The target is a short-chain dehydrogenase from Bacillota.

Target sequence: MAKHEFGIMTDAPQSGKRYDEYEPRKYDCISVDDDYVEGIAEKLGFIDFYWHTLSIKEKGLAYYGISLIPPCSLKAFIDVIDDIPELYELKGLLEKALSQNKWVIHYGL

Starting minibinder sequence: SLEELLEKLEALEGFSKAEVARLLDEFFEEMKAAGKFKFSDNTEIAQVLLKKFGNNPQYRKDIKELMVRLVSKVKAAQ

The predicted pose of the binder on its target:
């Protein structure tokens, strides 16, 4: 089963750093089955994310890569998944990051 | 290299799931031998494939399956 990983970043992404390594344990990531991420991917298409670097701002997740999710985008993300029970663990992670004003890292498929 | 792979993908005259799978497998083995896996490579590969072939719904499904296979191998090699 293909899965995405999401984790709270202890420190904000470093300016000039490219995030290219698969390190889900570093961020204590949770796993989310792709079936559920696929079902909401289009709805995330109006939310700002950074793909691999703070230099590349895009709409929606880097589906096969790494997304860096700024605190200012977390509420909109939470609102998209608010009524989806299978995503409640992800919702809880995003809420925690929002309350702590922290970024979230996403690893795609 | 990624540049060589992207050039080959851009040069394809039509979508062939088997040929794309072969190209991705060759790329993966090259990167594995060099120890140079980068997650941003997956993003660029997917963008080229979807831009070129993604208007066809069946090709989009095939592309996702191919990318799942590639990314799973990359994750397993890390």
């Amino acid at each position: 089963m293909a899965k995405h990983e999401f984790g709270i970043m202890t420190d904000a992404p470093q300016s000039g750093k490219r995030y290219d390594e698969y390190e889900p344990r570093k961020y204590d990531c949770i796993s989310v089955d792709d079936d559920y991420v696929e079902g909401i991917a289009e709805k995330l298409g109006f939310i700002d994310f950074y793909w691999h670097t703070l230099s590349i701002k895009e709409k929606g997740l880097a589906y096969y890569g790494i997304s860096l999710i700024p605190p200012c985008s977390l509420k909109a993300f939470i609102d998209v998944i608010d009524d989806i029970p299978e995503l409640y663990e992800l919702k809880g992670l995003l809420e925690k990051a929002l309350s702590q004003n922290k970024w979230v890292i996403h690893y795609g498929l | 290299s990624l540049e060589e792979l992207l050039e080959k993908l851009e040069a394809l005259e039509g979508f062939s799931k088997a040929e794309v799978a072969r190209l991705l497998d060759e790329f993966f083995e090259e990167m594995k031998a060099a120890g140079k896996f980068k997650f941003s490579d997956n993003t660029e590969i997917a963008q080229v494939l979807l831009k070129k072939f993604g208007n066809n719904p069946q090709y989009r499904k095939d592309i996702k399956e191919l990318m799942v296979r590639l990314v799973s191998k990359v994750k397993a090699a890390q």

All structures and binding outcomes here are computed predictions, with no experiment behind them.

The first mutant makes the replacement K75→W in binder helix 4. K75 hydrogen-bonds to the target backbone at K3, G108 and L109, forms a salt bridge with E5, and rests against Y22 and L109. Our model suggests that K75→W severely hinders recognition of the target. W75 keeps only the contact with target Y22, and binder Q78 loses its own contact with that ring. The bulky, uncharged indole is probably a poor substitute for a slender chain ending in an amine.

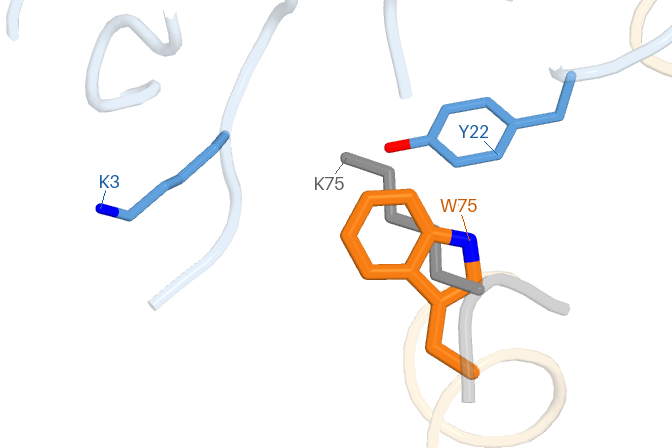
Binder K75→W near target K3 and Y22, with the old binder overlaid on the new pose; the old side chain is gray, the new one orange and target residues blue. The close-ups each come from a single predicted structure, whose polar contacts are dashed; the discussion ignores those that don't recur across predictions.

The starting design remains the current lead, and K75→R exchanges the same lysine, paired with target E5, for another cation. What K75→R produces is weaker predicted binding. R75 retains the target contacts at K3, G108, E5 and Y22 but loses those at L109. Keeping the charge likely limits the damage, while the broader guanidinium seems to fit less well.

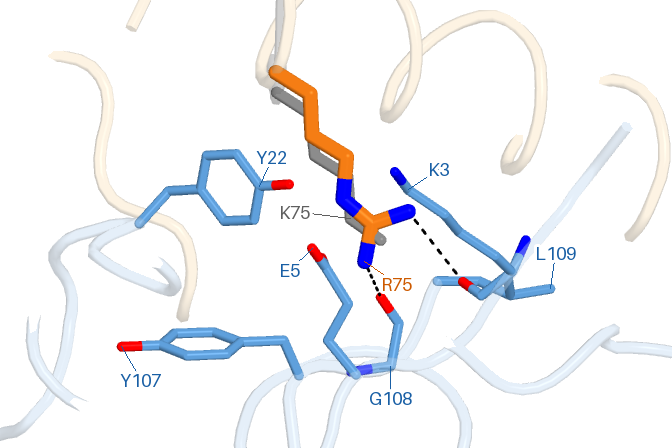
Binder K75→R with target K3, E5, Y22, G108 and L109.

F39→I/A46→I changes two positions in binder helix 3. F39 shares a backbone hydrogen bond with target D20 and lies among D20, Y22, G65, I66 and Y107, while A46 touches target Y64. This mutant is predicted to bind far more loosely than the current lead. I39 gives up target Y107 and reaches E21 and H52, and I46 still meets Y64. These contacts alone do not show which replacement is responsible.

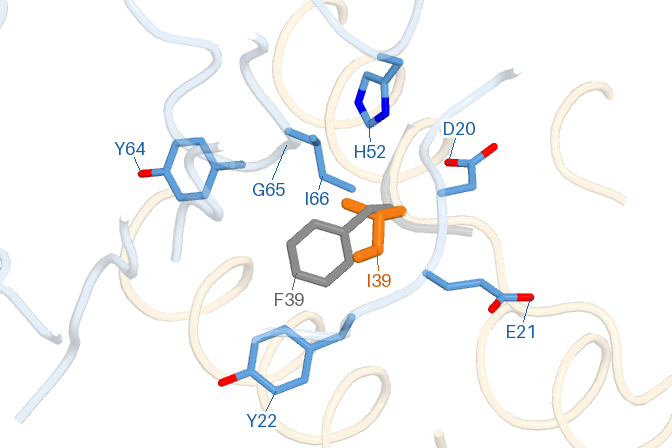
Binder F39→I, from the double mutant, with target D20, E21, Y22, H52 and I66.

Next, F39→I alone replaces the ring lying against target I66 and Y107. With F39→I, the modelled complex seems about as tightly bound, and the current lead stays. I39 makes the same contacts as in the double mutant, which points to A46→I as the cause of that loss, at least alongside I39. There may be little room for a branched side chain against target Y64.

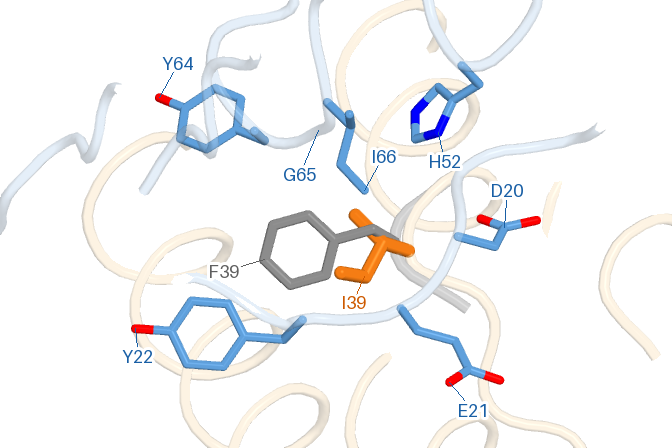
Binder F39→I alone, with target D20, E21, Y22, H52 and I66.

M67→Y replaces a methionine in binder helix 4 that also leans on target Y64. In the prediction, M67→Y seems to hurt binding. Y67 touches the same residue, so the contacts offer no clear explanation. A flexible methionine may settle against the target ring more easily than a second rigid ring does.

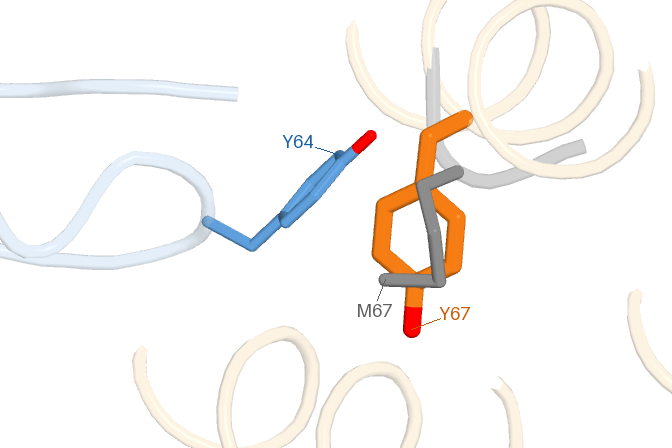
Binder M67→Y beside target Y64.

K75→N puts a short amide in place of the binder lysine that reaches target E5, Y22 and the C-terminal backbone. Our model suggests that K75→N greatly impairs recognition. N75 has no lasting contact with the target, and binder Q78 again leaves target Y22. Asparagine is probably too short to span the gap.

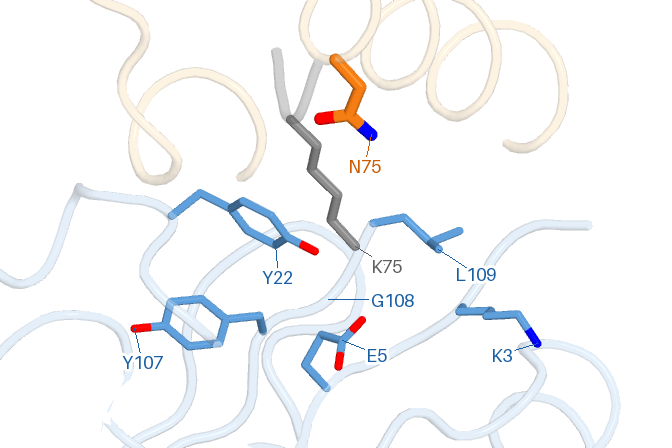
Binder K75→N with target K3, E5, Y22, G108 and L109.

F39→L/K64→T alters both the binder ring near target Y107 and a helix 4 lysine that forms salt bridges with target D34 and E38. The pair produces essentially unaltered predicted binding and is not carried forward. L39 preserves most of the ring's contacts, and T64 trades the salt bridges for a hydrogen bond to target Y64. Those bridges appear dispensable here, although the two replacements could be offsetting each other.

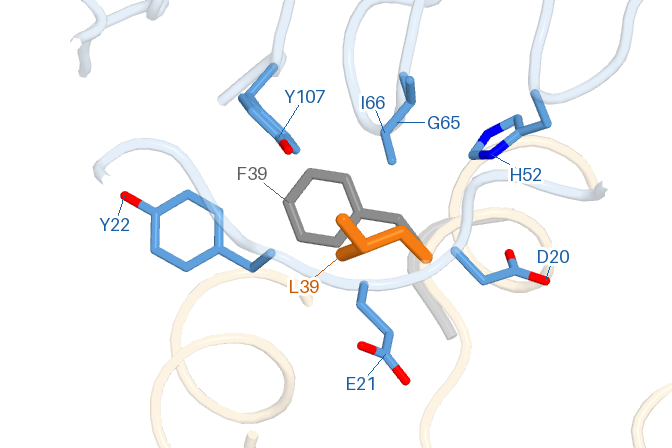
Binder F39→L with target D20, Y22, I66 and Y107.

The next mutant is E3→R/V71→S. Binder E3, in helix 1, has no regular target partner, and V71, in helix 4, sits against target L109. The computed outcome is a binder likely tighter than the current lead, so both replacements are kept. S71 hydrogen-bonds to the backbone of target L109, while R3 makes no persistent contact. Binder T43 and Q78 gain hydrogen bonds to the target backbone at Y64 and Y22, respectively, though K75 loses its links to target K3 and E5. A small hydroxyl plausibly suits the polar end of the target chain, but neither replacement is tested alone.

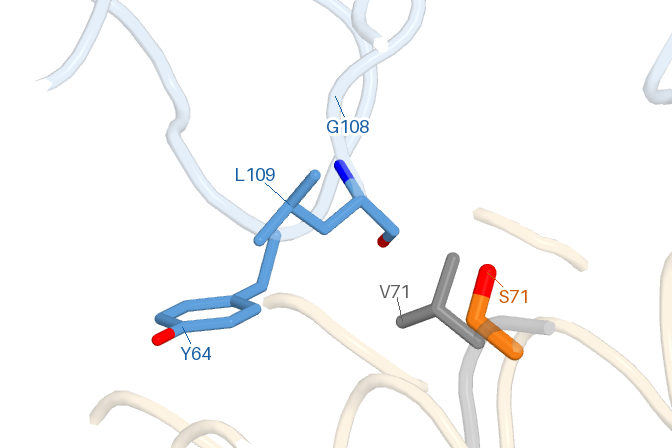
Binder V71→S with target Y64, G108 and L109.

On this new lead, N42→F/K64→L makes two polar binder positions hydrophobic. N42, in helix 3, only grazes target Y64, while K64 pairs with target D34 and E38 and touches Y63 and L109. With N42→F/K64→L, the modelled complex seems far more loosely bound. The binder cannot be placed reliably, so there are no new contacts to interpret.

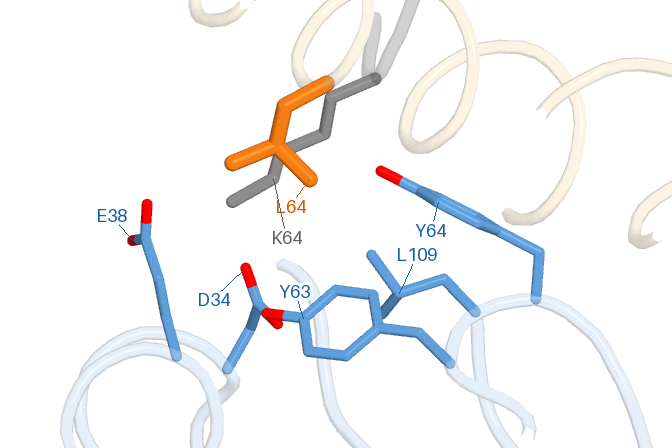
Binder K64→L with target D34, E38, Y63, Y64 and L109.

S40→H enlarges a serine in binder helix 3 that is tucked against target D20 and H52. By the model's account, S40→H seems to hurt binding. H40 keeps both neighbours and adds a hydrogen bond to target R18, but binder T43 and Q78 lose their recently gained bonds to the target backbone. The larger ring may shift the binder enough to cost more than it adds.

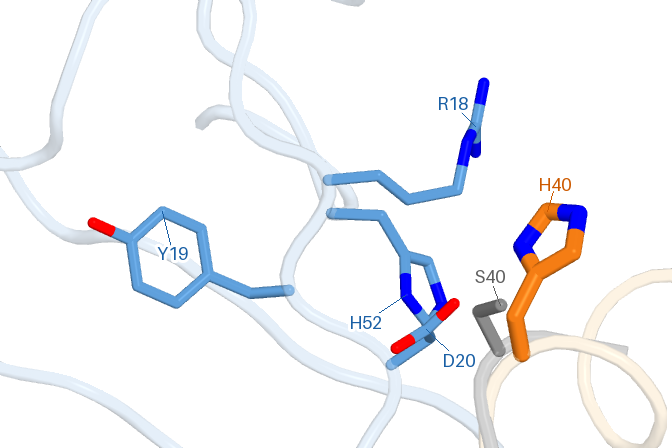
Binder S40→H with target R18, Y19, D20 and H52.

N42→Y/K64→M returns to the binder asparagine skimming target Y64 and the lysine paired with target D34 and E38. Our model suggests that this pair strongly hinders recognition. Y42 lies against target Y64 and L109 and hydrogen-bonds to the L109 backbone. M64 meets only target Y64, and binder V68 loses target A2. Leaving position 64 without any polar interaction may be costly, but its effect cannot be separated from that of Y42.

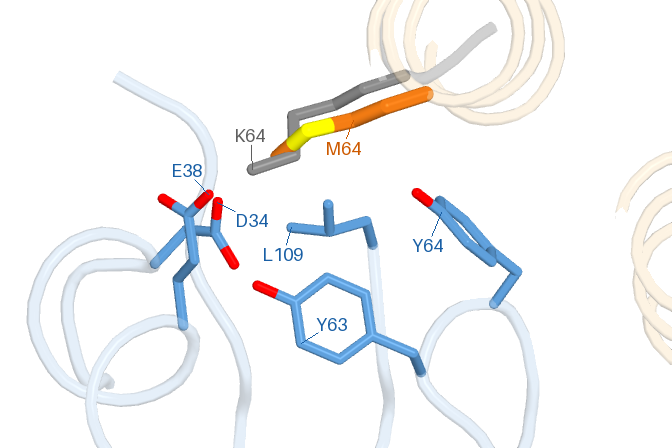
Binder K64→M with target D34, E38, Y63, Y64 and L109.

F39→W/K64→L enlarges the binder ring that now touches target G65, I66, Y107 and L109, and replaces the same salt-bridging lysine. What the pair produces is much weaker predicted binding. W39 spreads across the target from D20 to G108 but lacks the backbone-to-backbone bond with D20, and L64 touches only target Y64. Either an oversized ring or a nonpolar residue near the target's acidic patch could be to blame.

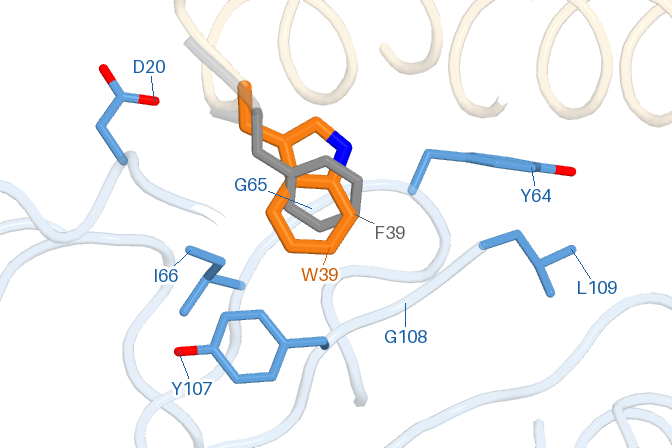
Binder F39→W with target D20, G65, I66, Y107 and G108.

F37→L changes a binder loop residue that just brushes target E21. This mutant is predicted to bind more tightly than the current lead and takes its place. L37 has equally little contact with E21, and the differences lie elsewhere. Binder F39 regains target Y22, S40 adds a backbone hydrogen bond with target D20, and Q78 bonds to target E21, while T43 and K75 each lose a bond to the target backbone. The smaller residue may let the loop and adjoining helix settle better, an indirect effect that its own contacts cannot confirm.

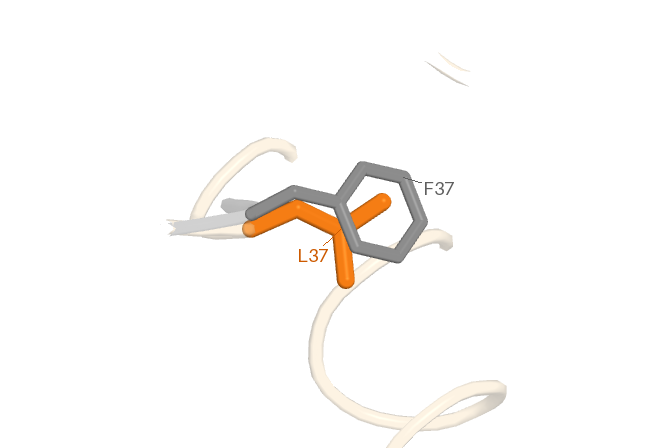
Binder F37→L, with no target residue near enough to be drawn.

S40→H is now made with L37 in place, where the binder serine touches target H52 and hydrogen-bonds to D20 through both backbone and side chain. With S40→H, the computed complex seems much more loosely bound. H40 again bonds to target R18, but both hydrogen bonds to D20 disappear. The penalty probably exceeds the earlier one because serine has more to lose in this background.

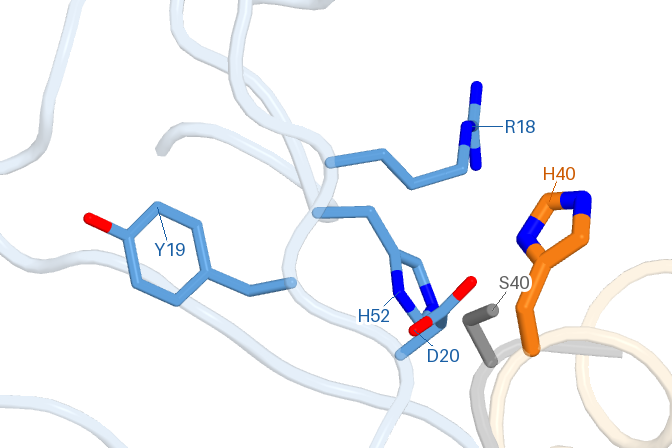
Binder S40→H in the L37 background, with target R18, D20 and H52.

T43→R replaces a threonine in binder helix 3 that nestles against target W51 and H52 and hydrogen-bonds to H52 and the Y64 backbone. The prediction for T43→R is that it hurts binding. R43 lies along target W51 and Y64 without either hydrogen bond, and binder S40 loses contact with target H52. This site seems to suit a short hydroxyl-bearing residue better than a long cation.

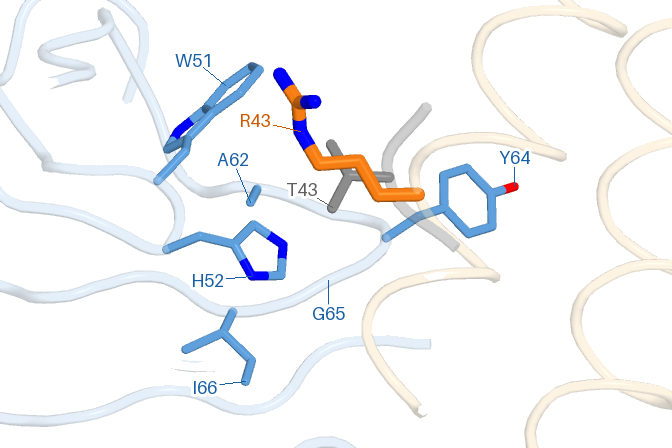
Binder T43→R with target W51, H52 and Y64.

S40→H/K75→W changes the binder serine bonded to target D20 together with the lysine, which now contacts only target Y22. Our model suggests that the combination sharply reduces recognition. H40 touches target R18, D20 and H52 without hydrogen bonding, W75 stays on Y22, and binder Q78 loses its bonds to target E21 and Y22. Each replacement is unfavorable alone in earlier mutants, and neither appears to rescue the other.

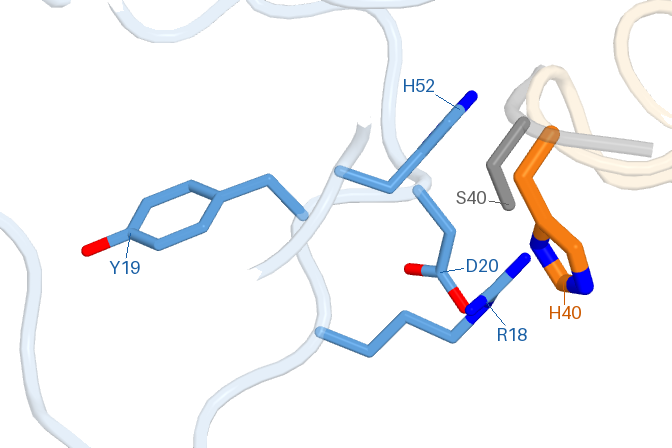
Binder S40→H, from the double mutant, with target R18, D20 and H52.

K38→N/M67→A shortens a binder loop lysine resting on target D20 and the methionine against target Y64. The result is far weaker predicted binding. N38 scarcely reaches D20, although A67 still touches Y64. Binder F39 loses its backbone bond with target D20 and its contacts with G65 and L109. The segment around F39 may be unseated, but either replacement could contribute.

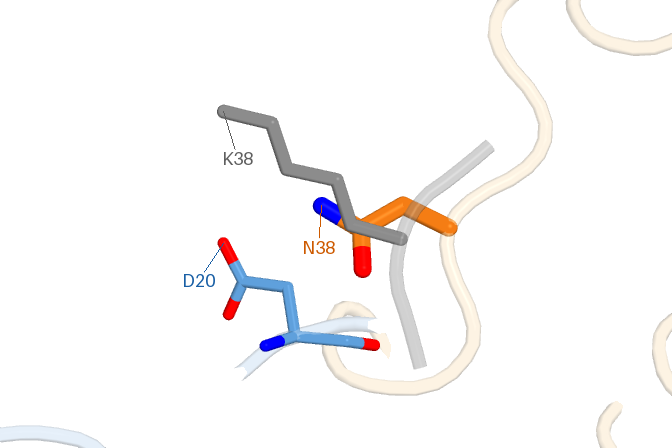
Binder K38→N beside target D20.

F39→M/K64→R replaces the binder ring among target Y22, G65, I66, Y107 and L109, and the lysine bridging target D34 and E38. Predicted binding is roughly on par with the current lead, which is retained. M39 keeps the backbone bond with target D20 and most of the packing, while R64 pairs with D34 alone. Conserving hydrophobic character at one site and charge at the other seems sufficient.

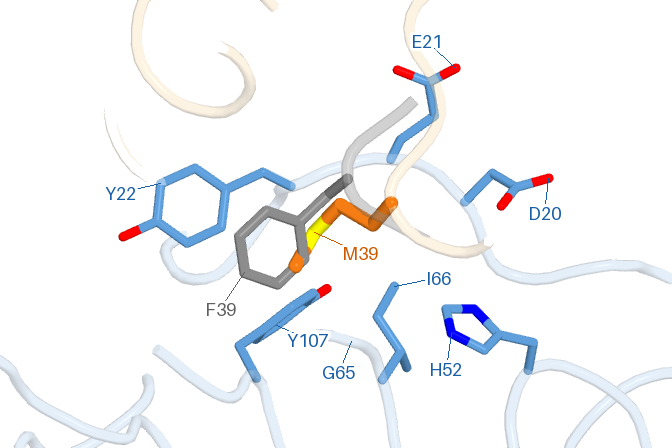
Binder F39→M with target D20, Y22, G65, I66 and Y107.

The best design in the series carries E3→R/F37→L/V71→S. Its interface is confidently modelled, and its predicted binding ranks far above that of the starting design.

Final sequence: SLRELLEKLEALEGFSKAEVARLLDEFFEEMKAAGKLKFSDNTEIAQVLLKKFGNNPQYRKDIKELMVRLSSKVKAAQ

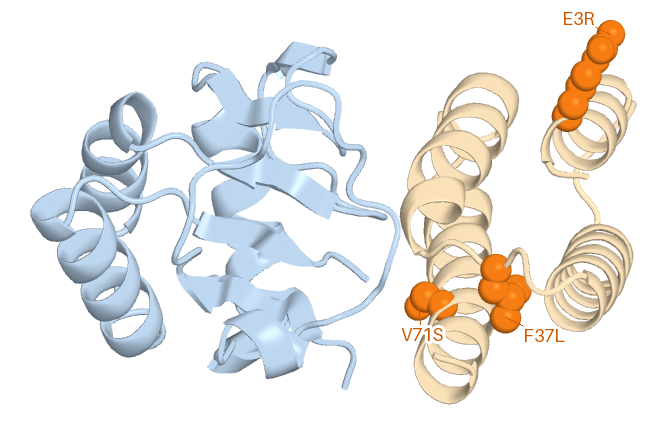
The whole final complex, with the target pale blue, the binder pale orange and side chains that differ from the start as orange spheres.

The predictions favor a binder that engages this target through helices 3 and 4 and their neighbouring loops. Binder position 39 wants a hydrophobic side chain near target I66 and a backbone hydrogen bond to D20. Phenylalanine and isoleucine both serve, as do leucine and methionine in the pairs tested. Small hydroxyl residues suit binder positions 40 and 43, facing target D20, W51 and H52. Against target Y64, alanine is favored at binder position 46 and methionine at 67.

Elsewhere on the binder, lysine is preferred at 75, beside target Y22, even though its polar contacts are absent from the final model. Position 64 fares best with lysine, arginine or threonine, on evidence drawn entirely from double mutants. Leucine is favored over phenylalanine at 37, and serine at 71 is favored in company with R3.

The predictions argue against histidine at binder position 40, arginine at 43, isoleucine at 46, tyrosine at 67, and tryptophan, asparagine or arginine at 75. They also disfavor shortening 38 and 67 together, or pairing a nonpolar 64 with a larger aromatic at 39 or 42. A bigger side chain that adds contacts is no predicted advantage here when it costs the hydrogen bonds around it.